The starting design is a 64-residue minibinder that lays two helices against a helical patch of its target, the HTH-type transcriptional regulator LutR from Actinomycetes.

Target sequence: MPDTLQRGLAVQMVETLRERLLSGQIASGTRINEVELARELNISRGPLREAIRQLVSEGLLVHRPNKGAVVFEAEPDEVEALFELRSALETAAARLAAVRRDRKDITALRRACERSRKLLAAGRQFVHHTDLDFHRALLDAARSPRITEQVWRVHQQIIVVRSRQDVPGSHTDASLADHEELAEAIAEGQADRAAELMEGHLDRVRLQMIASMKGSGASRD

Starting binder sequence: NKLLEELLKIYYGVDDIYENIVIPLYKKYPKNEIAKKIYEAYAKALFILSDIIWALMREIKRRQ

Predicted complex (target, then binder):
């Protein structure tokens, strides 16, 4: 009986809320009002509470005293910590991908790069789904479910924080170039180079994100 | 580079058919040998096209 409820409205609601969080429609730091959201979505509170519970367990929502569920938010220090974890996991994943990849993995990595190129050519500088496609393809090539699970959680948290810092052009362009170099190193089986490229990529992304967070704050300075 | 732009157009066309028609067709008829052959043909075409395109991109980058 619990599977029937989870297969129904709760499963749909988890994915609906996740998309709103990752796209920034519900911004980092925003309090989730269960009553208002249930009314807006024309759904009972039971399935909604279950979806919120699931997203709290994933770290995309956080319980706050007297506020209930709040969308994950992070100060620069916490973002630094998230990138330390990301770097440890994703450099290992890049190394494994270069060792374990097959032809389908190479094609998937290249397809992800070409889709990003198409969007950039069309003037679409920020598309979080495109970033997820490349990293998903890389993680699939690594064949390490434990690493994949943890990277996915951390990456989603970064995307939620980043969605309020949408900086057109330069961020997305730099990511495509890094992804292309990674895809080539993985295709050629260059494990140490793939790990080095991933480390450099994440260092660049980290610095850009920290700079954006400081530049987008209230004019305190 | 005009040649790269033309090859990318071809690639995007093949990829759109693969994603929106070929993959769903194979998922709908996973035991059908014709659907499987079409799926494998498109997957191979995308691999070959990407290999050619990425070789061209490397050559263009090398000349710069």
């Amino acid at each position: 009986m619990p599977d029937t409820l989870q297969r129904g409205l709760a499963v749909q609601m988890v994915e609906t809320l996740r998309e709103r969080l990752l796209s920034g429609q519900i911004a980092s730091g925003t309090r989730i009002n269960e009553v208002e959201l249930a009314r807006e979505l024309n759904i009972s509170r039971g399935p909604l509470r279950e979806a919120i519970r699931q997203l709290v367990s994933e770290g995309l929502l956080v319980h706050r005293p007297n506020k209930g569920a709040v969308v994950f938010e992070a100060e620069p220090d916490e973002v630094e910590a998230l990138f330390e974890l990301r770097s440890a996991l994703e450099t290992a994943a890049a190394r494994l991908a270069a060792v374990r990849r097959d032809r389908k993995d190479i094609t998937a990595l290249r397809r992800a790069c070409e889709r990003s190129r198409k969007l950039l050519a069309a003037g679409r500088q920020f598309v979080h789904h495109t970033d997820l496609d490349f990293h998903r393809a890389l993680l699939d090539a690594a064949r390490s479910p434990r690493i994949t699970e943890q990277v996915w959680r951390v990456h989603q948290q970064i995307i939620v924080v980043r969605s309020r810092q949408d900086v057109p052009g330069s961020h997305t362009d730099a990511s495509l170039a890094d992804h292309e170099e990674l895809a080539e190193a993985i295709a050629e089986g260059q494990a140490d180079r793939a790990a080095e490229l991933m480390e450099g990529h994440l260092d660049r992304v980290r610095l850009q994100m920290i700079a954006s967070m400081k530049g987008s704050g209230a004019s305190r300075d | 580079n005009k040649l790269l732009e033309e090859l990318l157009k071809i690639y995007y066309g093949v990829d759109d058919i693969y994603e929106n028609i070929v993959i769903p067709l194979y998922k709908k008829y996973p035991k059908n040998e014709i659907a499987k052959k079409i799926y494998e043909a498109y997957a191979k075409a995308l691999f070959i096209l990407s290999d050619i395109i990425w070789a061209l991109m490397r050559e263009i980058k090398r000349r710069q």

Every structure and effect described here comes from computational prediction, with nothing measured. All residues mentioned with numbers above 100 belong to the target, and the rest to the binder.

On helix 1, L8 rests against the target's R117, Y11 and Y12 gather around E114, and Y18 lies on R111. D15 and E19 form salt bridges with R111 and R115, while D16 pairs with K118. On helix 2, F47 leans on the target's R103, S50 and D51 meet R110, and W54 sits among R110, C113, E180 and A183. Farther along, R58 and K61 pair with E184 and E181 respectively.

In this model, R58->K appears to leave the binder worse at binding the target. The arginine bridges to the target's E184, despite lying near the positive charge of R110, and with lysine the binder has no reliable placement. Since the charge is conserved, arginine's reach or its broad hydrogen-bonding group may matter in this background. The starting design remains the running best.

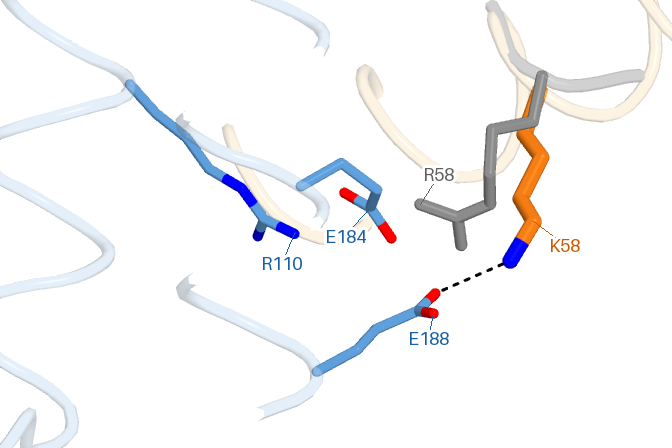
R58->K is shown with the old side chain in gray, the new one in orange, and the target's R110, E184 and E188 in blue. Each close-up shows one of several predicted models, with close polar atoms joined by dashes; the text goes by what most predictions agree on, which may be fewer bonds.

Were the binder to take on F47->E, the predicted result would be a large improvement in binding. Phenylalanine lies against the target's R103, and glutamate keeps that contact while adding a salt bridge. Elsewhere, E19 loses its bridge to R115 and S50 eases away from R110. Pairing with the charge of R103 seems to outweigh those losses comfortably, and this mutant becomes the running best.

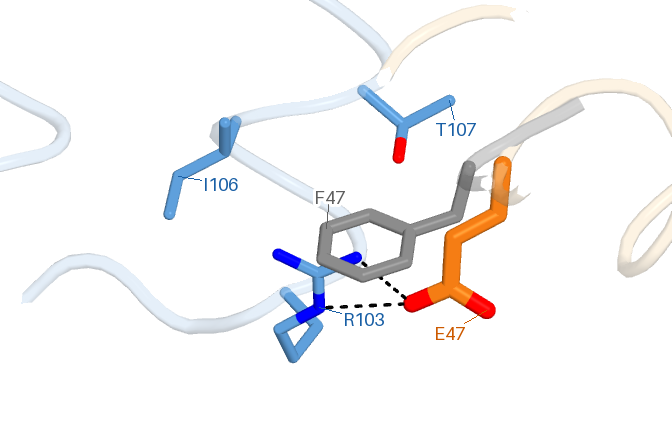
F47->E is shown beside the target's R103, I106 and T107.

I'd call S50->T a predicted winner for binding the target. Serine only grazes the target's R110, whereas threonine settles against it, probably because the extra methyl group gives the arginine's hydrocarbon stem something to rest on. The binder's Y12 also gains a hydrogen bond to E114 and L46 meets R111, although D15 gives up its bridge to R115. T50 is carried forward alongside E47.

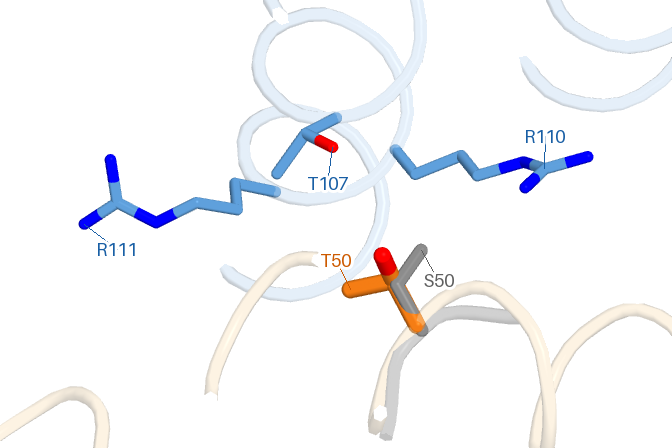
S50->T is shown with the target's T107, R110 and R111.

As modelled, E47->D appears to make the binder far worse at binding. Glutamate both lies along the target's R103 and pairs with its charge, but the aspartate mutant finds no convincing position on the target. Aspartate is one methylene shorter, so I infer that a negative charge here needs enough reach to be useful. The running best keeps E47.

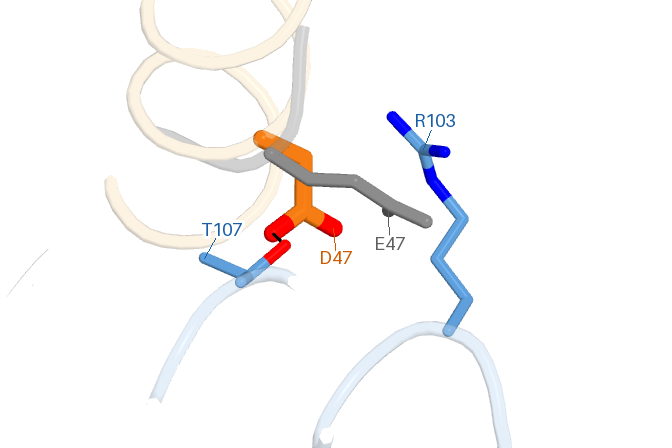
E47->D is shown next to the target's R103 and T107.

With D51->W, the expected result would be a large loss of binding. In the running best, D51 bridges to both R103 and R110 of the target; with tryptophan, the docking becomes uncertain. A bulky neutral ring cannot replace those salt bridges and may also crowd the arginines, so D51 stays.

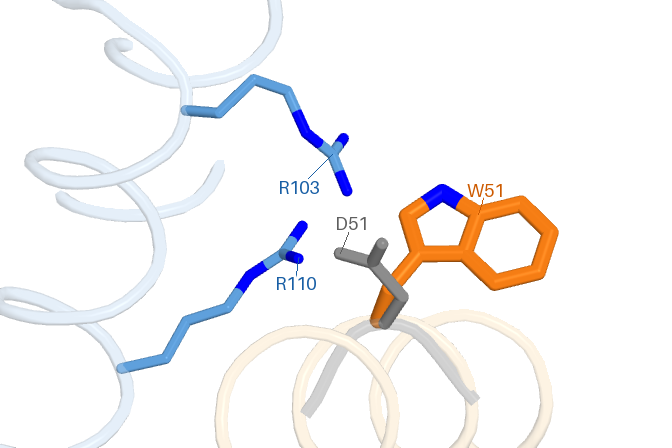
D51->W is laid onto the earlier design's pose, beside the target's R103 and R110.

I'd call E47->Q a heavy loser for predicted binding. Glutamine has nearly the shape of glutamate but cannot form its salt bridge with the target's R103, and no dependable complex emerges. Taken with the aspartate mutant, this suggests that glutamate's advantage comes from charge and length together. The mutation is dropped.

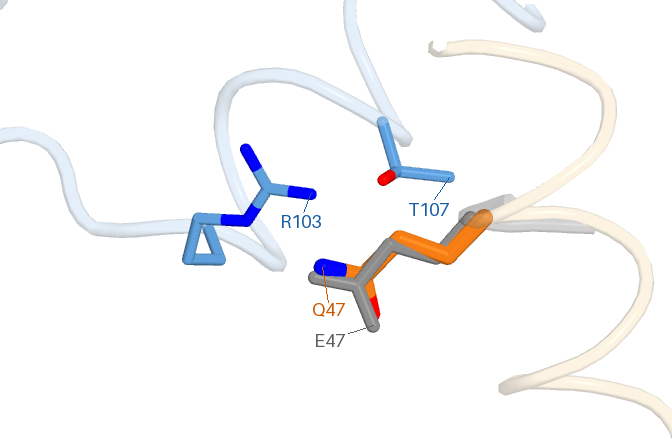
E47->Q is overlaid on the earlier design's pose, with the target's R103 and T107.

In the prediction, Y11->D leaves the binder much worse at binding. The tyrosine lies against the target's R111 and E114, and aspartate replaces that broad surface with a negative charge close to E114. The neighbouring Y12 loses its hydrogen bond and packing with E114 too. Repulsion and lost packing probably both contribute, and new contacts from L8 to R117 and from E19 to R115 do not compensate. Y11 is retained.

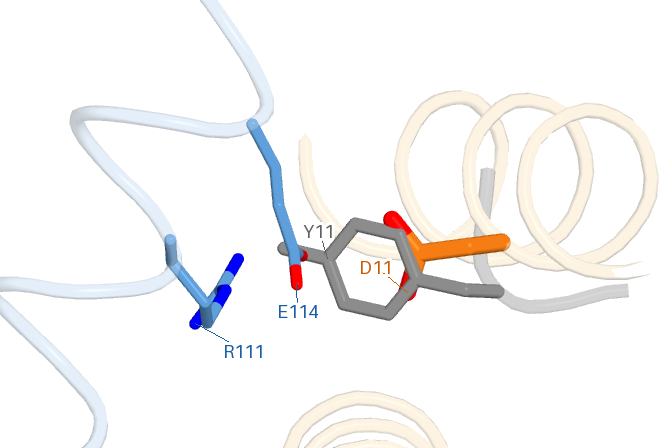
Y11->D is shown with the target's R111 and E114.

Were the binder to take on D15->S and E47->I together, predicted binding would fall sharply. The mutations remove the acids that pair with the target's R111 and R103 respectively, and the binder can no longer be placed with any assurance. Losing charge against this basic surface is a plausible cause, but I cannot divide the blame between them. Neither is kept.

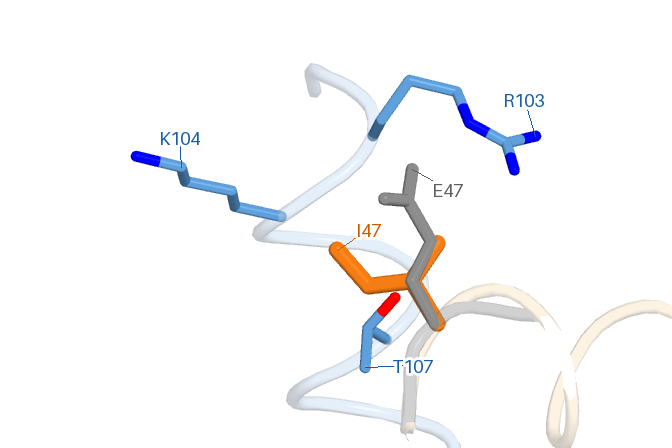
E47->I is laid onto the earlier design's pose, near the target's R103, K104 and T107.

I'd call L8->K with E47->F a loser for modelled binding, by a wide margin. L8 only brushes the target's E114 and R117 in the running best, whereas E47 holds its bridge to R103, and the double mutant has no well-defined bound arrangement. Restoring phenylalanine undoes an earlier large gain and could be explanation enough, though a lysine near R117 may add repulsion. The running best is unchanged.

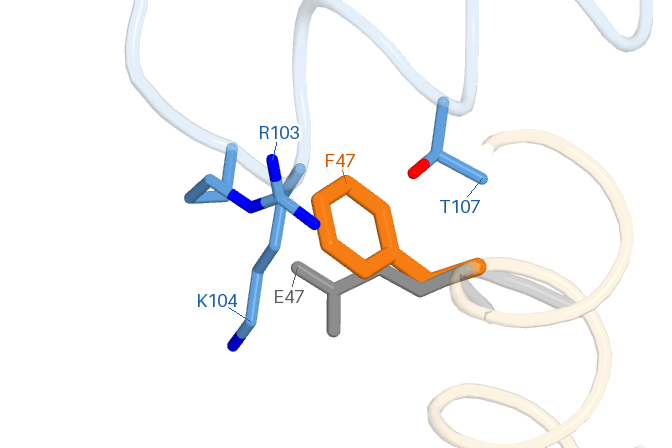
E47->F is superimposed on the earlier design's pose, with the target's R103, K104 and T107.

In this model, E19->W appears to weaken binding greatly. The glutamate forms a salt bridge with the target's R111, and with tryptophan the binder's position is unresolved. My reading is that an acid suits this spot near R111 and R115, where a large ring loses the attraction and may be hard to accommodate. E19 stays.

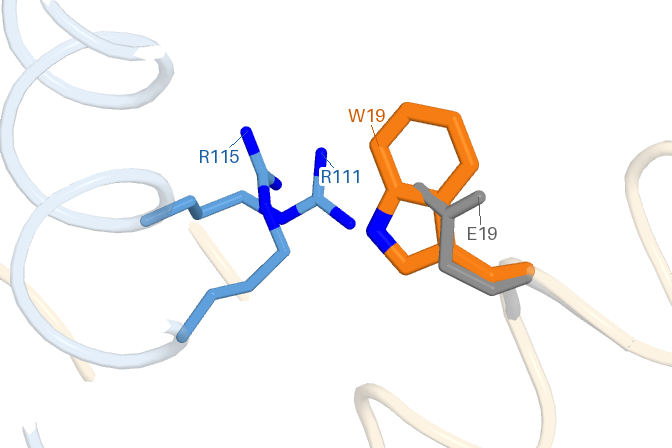
E19->W is laid onto the earlier design's pose, beside the target's R111 and R115.

Were the binder to adopt L46->V and T50->L, the computed result would be an improvement in binding. Valine maintains the contact that L46 makes with the target's R111, while leucine at 50 reaches both R110 and R111, where threonine rests on R110 alone. A longer nonpolar side chain across the arginine stems is an appealing explanation, although neither mutation is tested by itself. Both enter the running best.

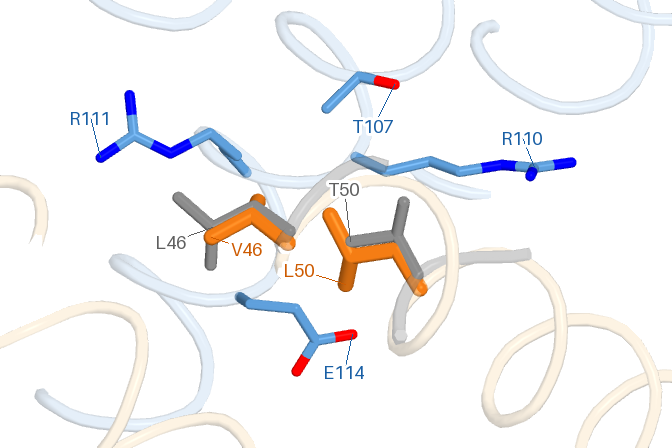
T50->L and L46->V are shown with the target's T107, R110, R111 and E114.

I'd call Y18->I with L50->K a big loser for predicted binding. Y18 lies on the target's R111 and L50 spans R110 and R111, but once both are replaced there is no trustworthy docking to inspect. Lysine would bring a positive charge up against those arginines, and isoleucine lacks tyrosine's flat ring. Either could be responsible, and both are left behind.

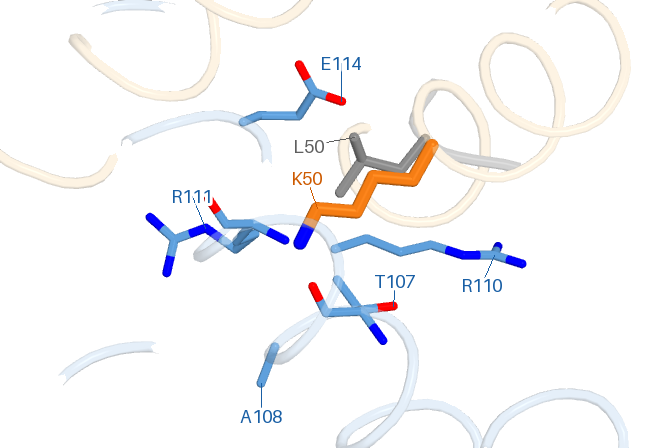
L50->K is overlaid on the earlier design's pose, among the target's T107, A108, R110, R111 and E114.

As computed, E47->L appears to leave the binder worse at binding. Leucine still lies against the target's R103 but makes no salt bridge, which again points to the value of the charge. The penalty is milder than for aspartate or glutamine, perhaps because leucine preserves the packing or because the binder now carries V46 and L50. Glutamate remains in the running best.

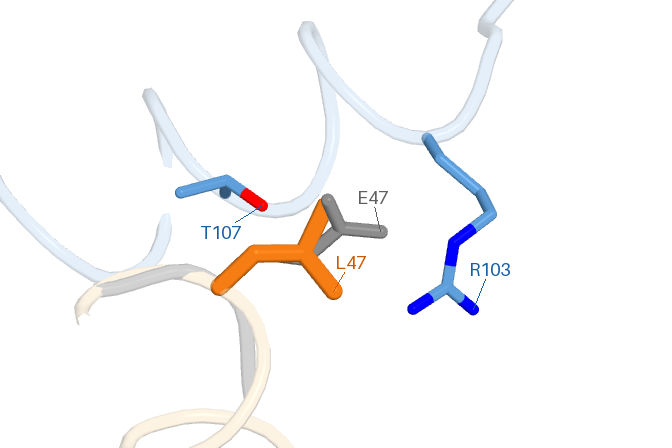
E47->L is shown beside the target's R103 and T107.

With Y11->Q, the expected result would be a loss of binding. Tyrosine rests on the target's E114, whereas glutamine makes no lasting contact, and Y12 again loses its hydrogen bond to E114 as E19 regains R115. Even a neutral replacement costs something, so the ring itself seems useful, possibly in helping to position Y12. Y11 is kept.

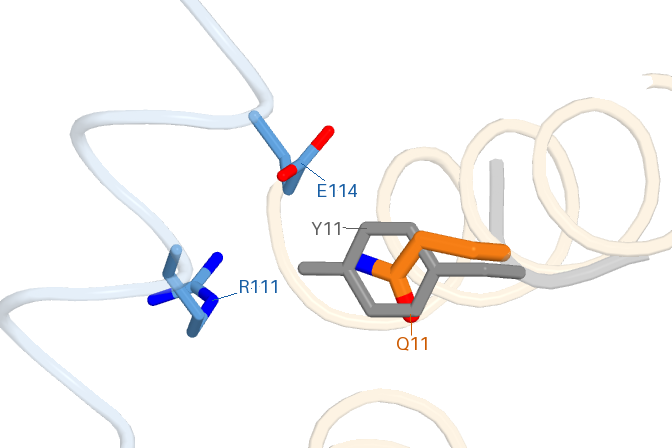
Y11->Q is shown next to the target's R111 and E114.

I'd call R58->K with K61->R roughly neutral for predicted binding. In the running best, R58 sits near the target's R110 without its original bridge to E184, and K61 only skims E181. The new K58 pairs with E188, while R61 pairs with E180 but approaches the like charge of R117. These effects may cancel, or bridges at this end may add little. The prior loss of the E184 bridge might also explain why lysine at 58 is tolerated here, though the accompanying mutation clouds the comparison. The pair is not carried forward.

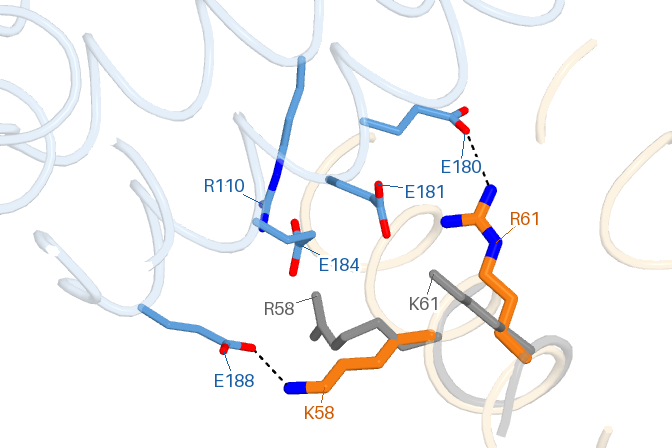
R58->K and K61->R are shown with the target's R110, E180, E181, E184 and E188.

In this model, Y12->A with E19->K appears to leave the binder far worse at binding. Y12 hydrogen-bonds to the target's E114 and lies against both E114 and K118, none of which alanine sustains. At 19, the salt bridge to R111 gives way to a glancing contact from a residue of the same charge as the arginine. Both changes look damaging, their shares are unknown, and the running best stands.

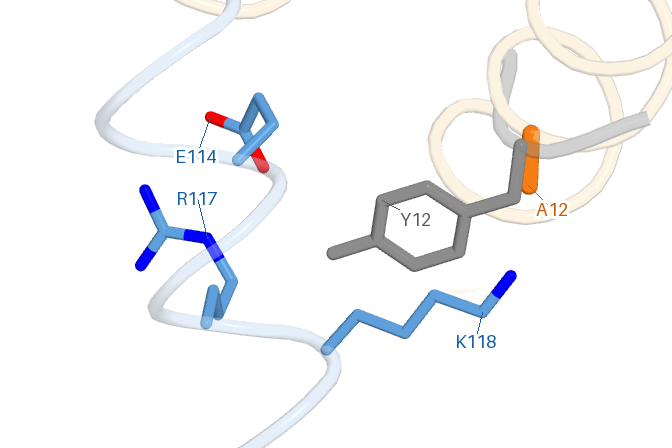
Y12->A is shown with the target's E114, R117 and K118.

Were the binder to take on W54->A, the predicted result would be a severe loss of binding. Tryptophan nestles among the target's R110, C113, E180 and A183 and donates a hydrogen bond to E114. The alanine mutant cannot be reliably positioned. A methyl group neither fills that space nor makes the bond, which suggests that the indole serves as an anchor. W54 stays.

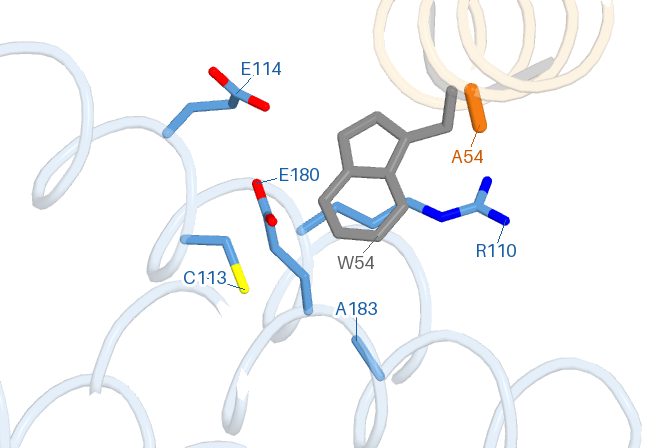
W54->A is laid onto the earlier design's pose, among the target's R110, C113, E114, E180 and A183.

The best design overall carries L46->V, F47->E and S50->L relative to the start. It ranks far above the starting design in predicted binding, and its interface is modelled with confidence.

Final binder sequence: NKLLEELLKIYYGVDDIYENIVIPLYKKYPKNEIAKKIYEAYAKAVEILLDIIWALMREIKRRQ

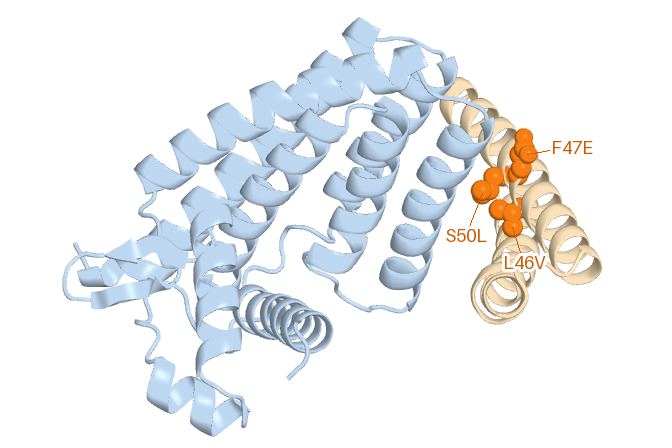
The whole final complex is shown with the target in pale blue, the binder in pale orange, and the side chains that differ from the start as orange spheres.

Against this target, the predictions favor a binder that meets the arginines with acids at their charged tips and nonpolar surface along their stems. On helix 2, that means glutamate at 47 for the target's R103, aspartate at 51 for R103 and R110, and leucine at 50 across R110 and R111, accompanied by valine at 46. Tryptophan at 54 supplies the bulk to lie against C113 and A183, along with a hydrogen bond to E114. On helix 1, they favor tyrosine at 11 against E114 and an acid at 19 facing R111. The tyrosines at 12 and 18 and the aspartate at 15 also look worth keeping, though that evidence comes from double mutants.

The predictions disfavor shortening or neutralizing the binder's E47, swapping the acids at 19 or 51 for bulky rings, and removing the aromatic side chains at 11 or 54. They also argue against an acid beside the target's E114 and, less directly, against lysines facing R111. Extra salt bridges from binder positions 58 and 61 bring no computed gain in the combination tried, so the central contacts with R103, R110, R111 and E114 deserve attention first.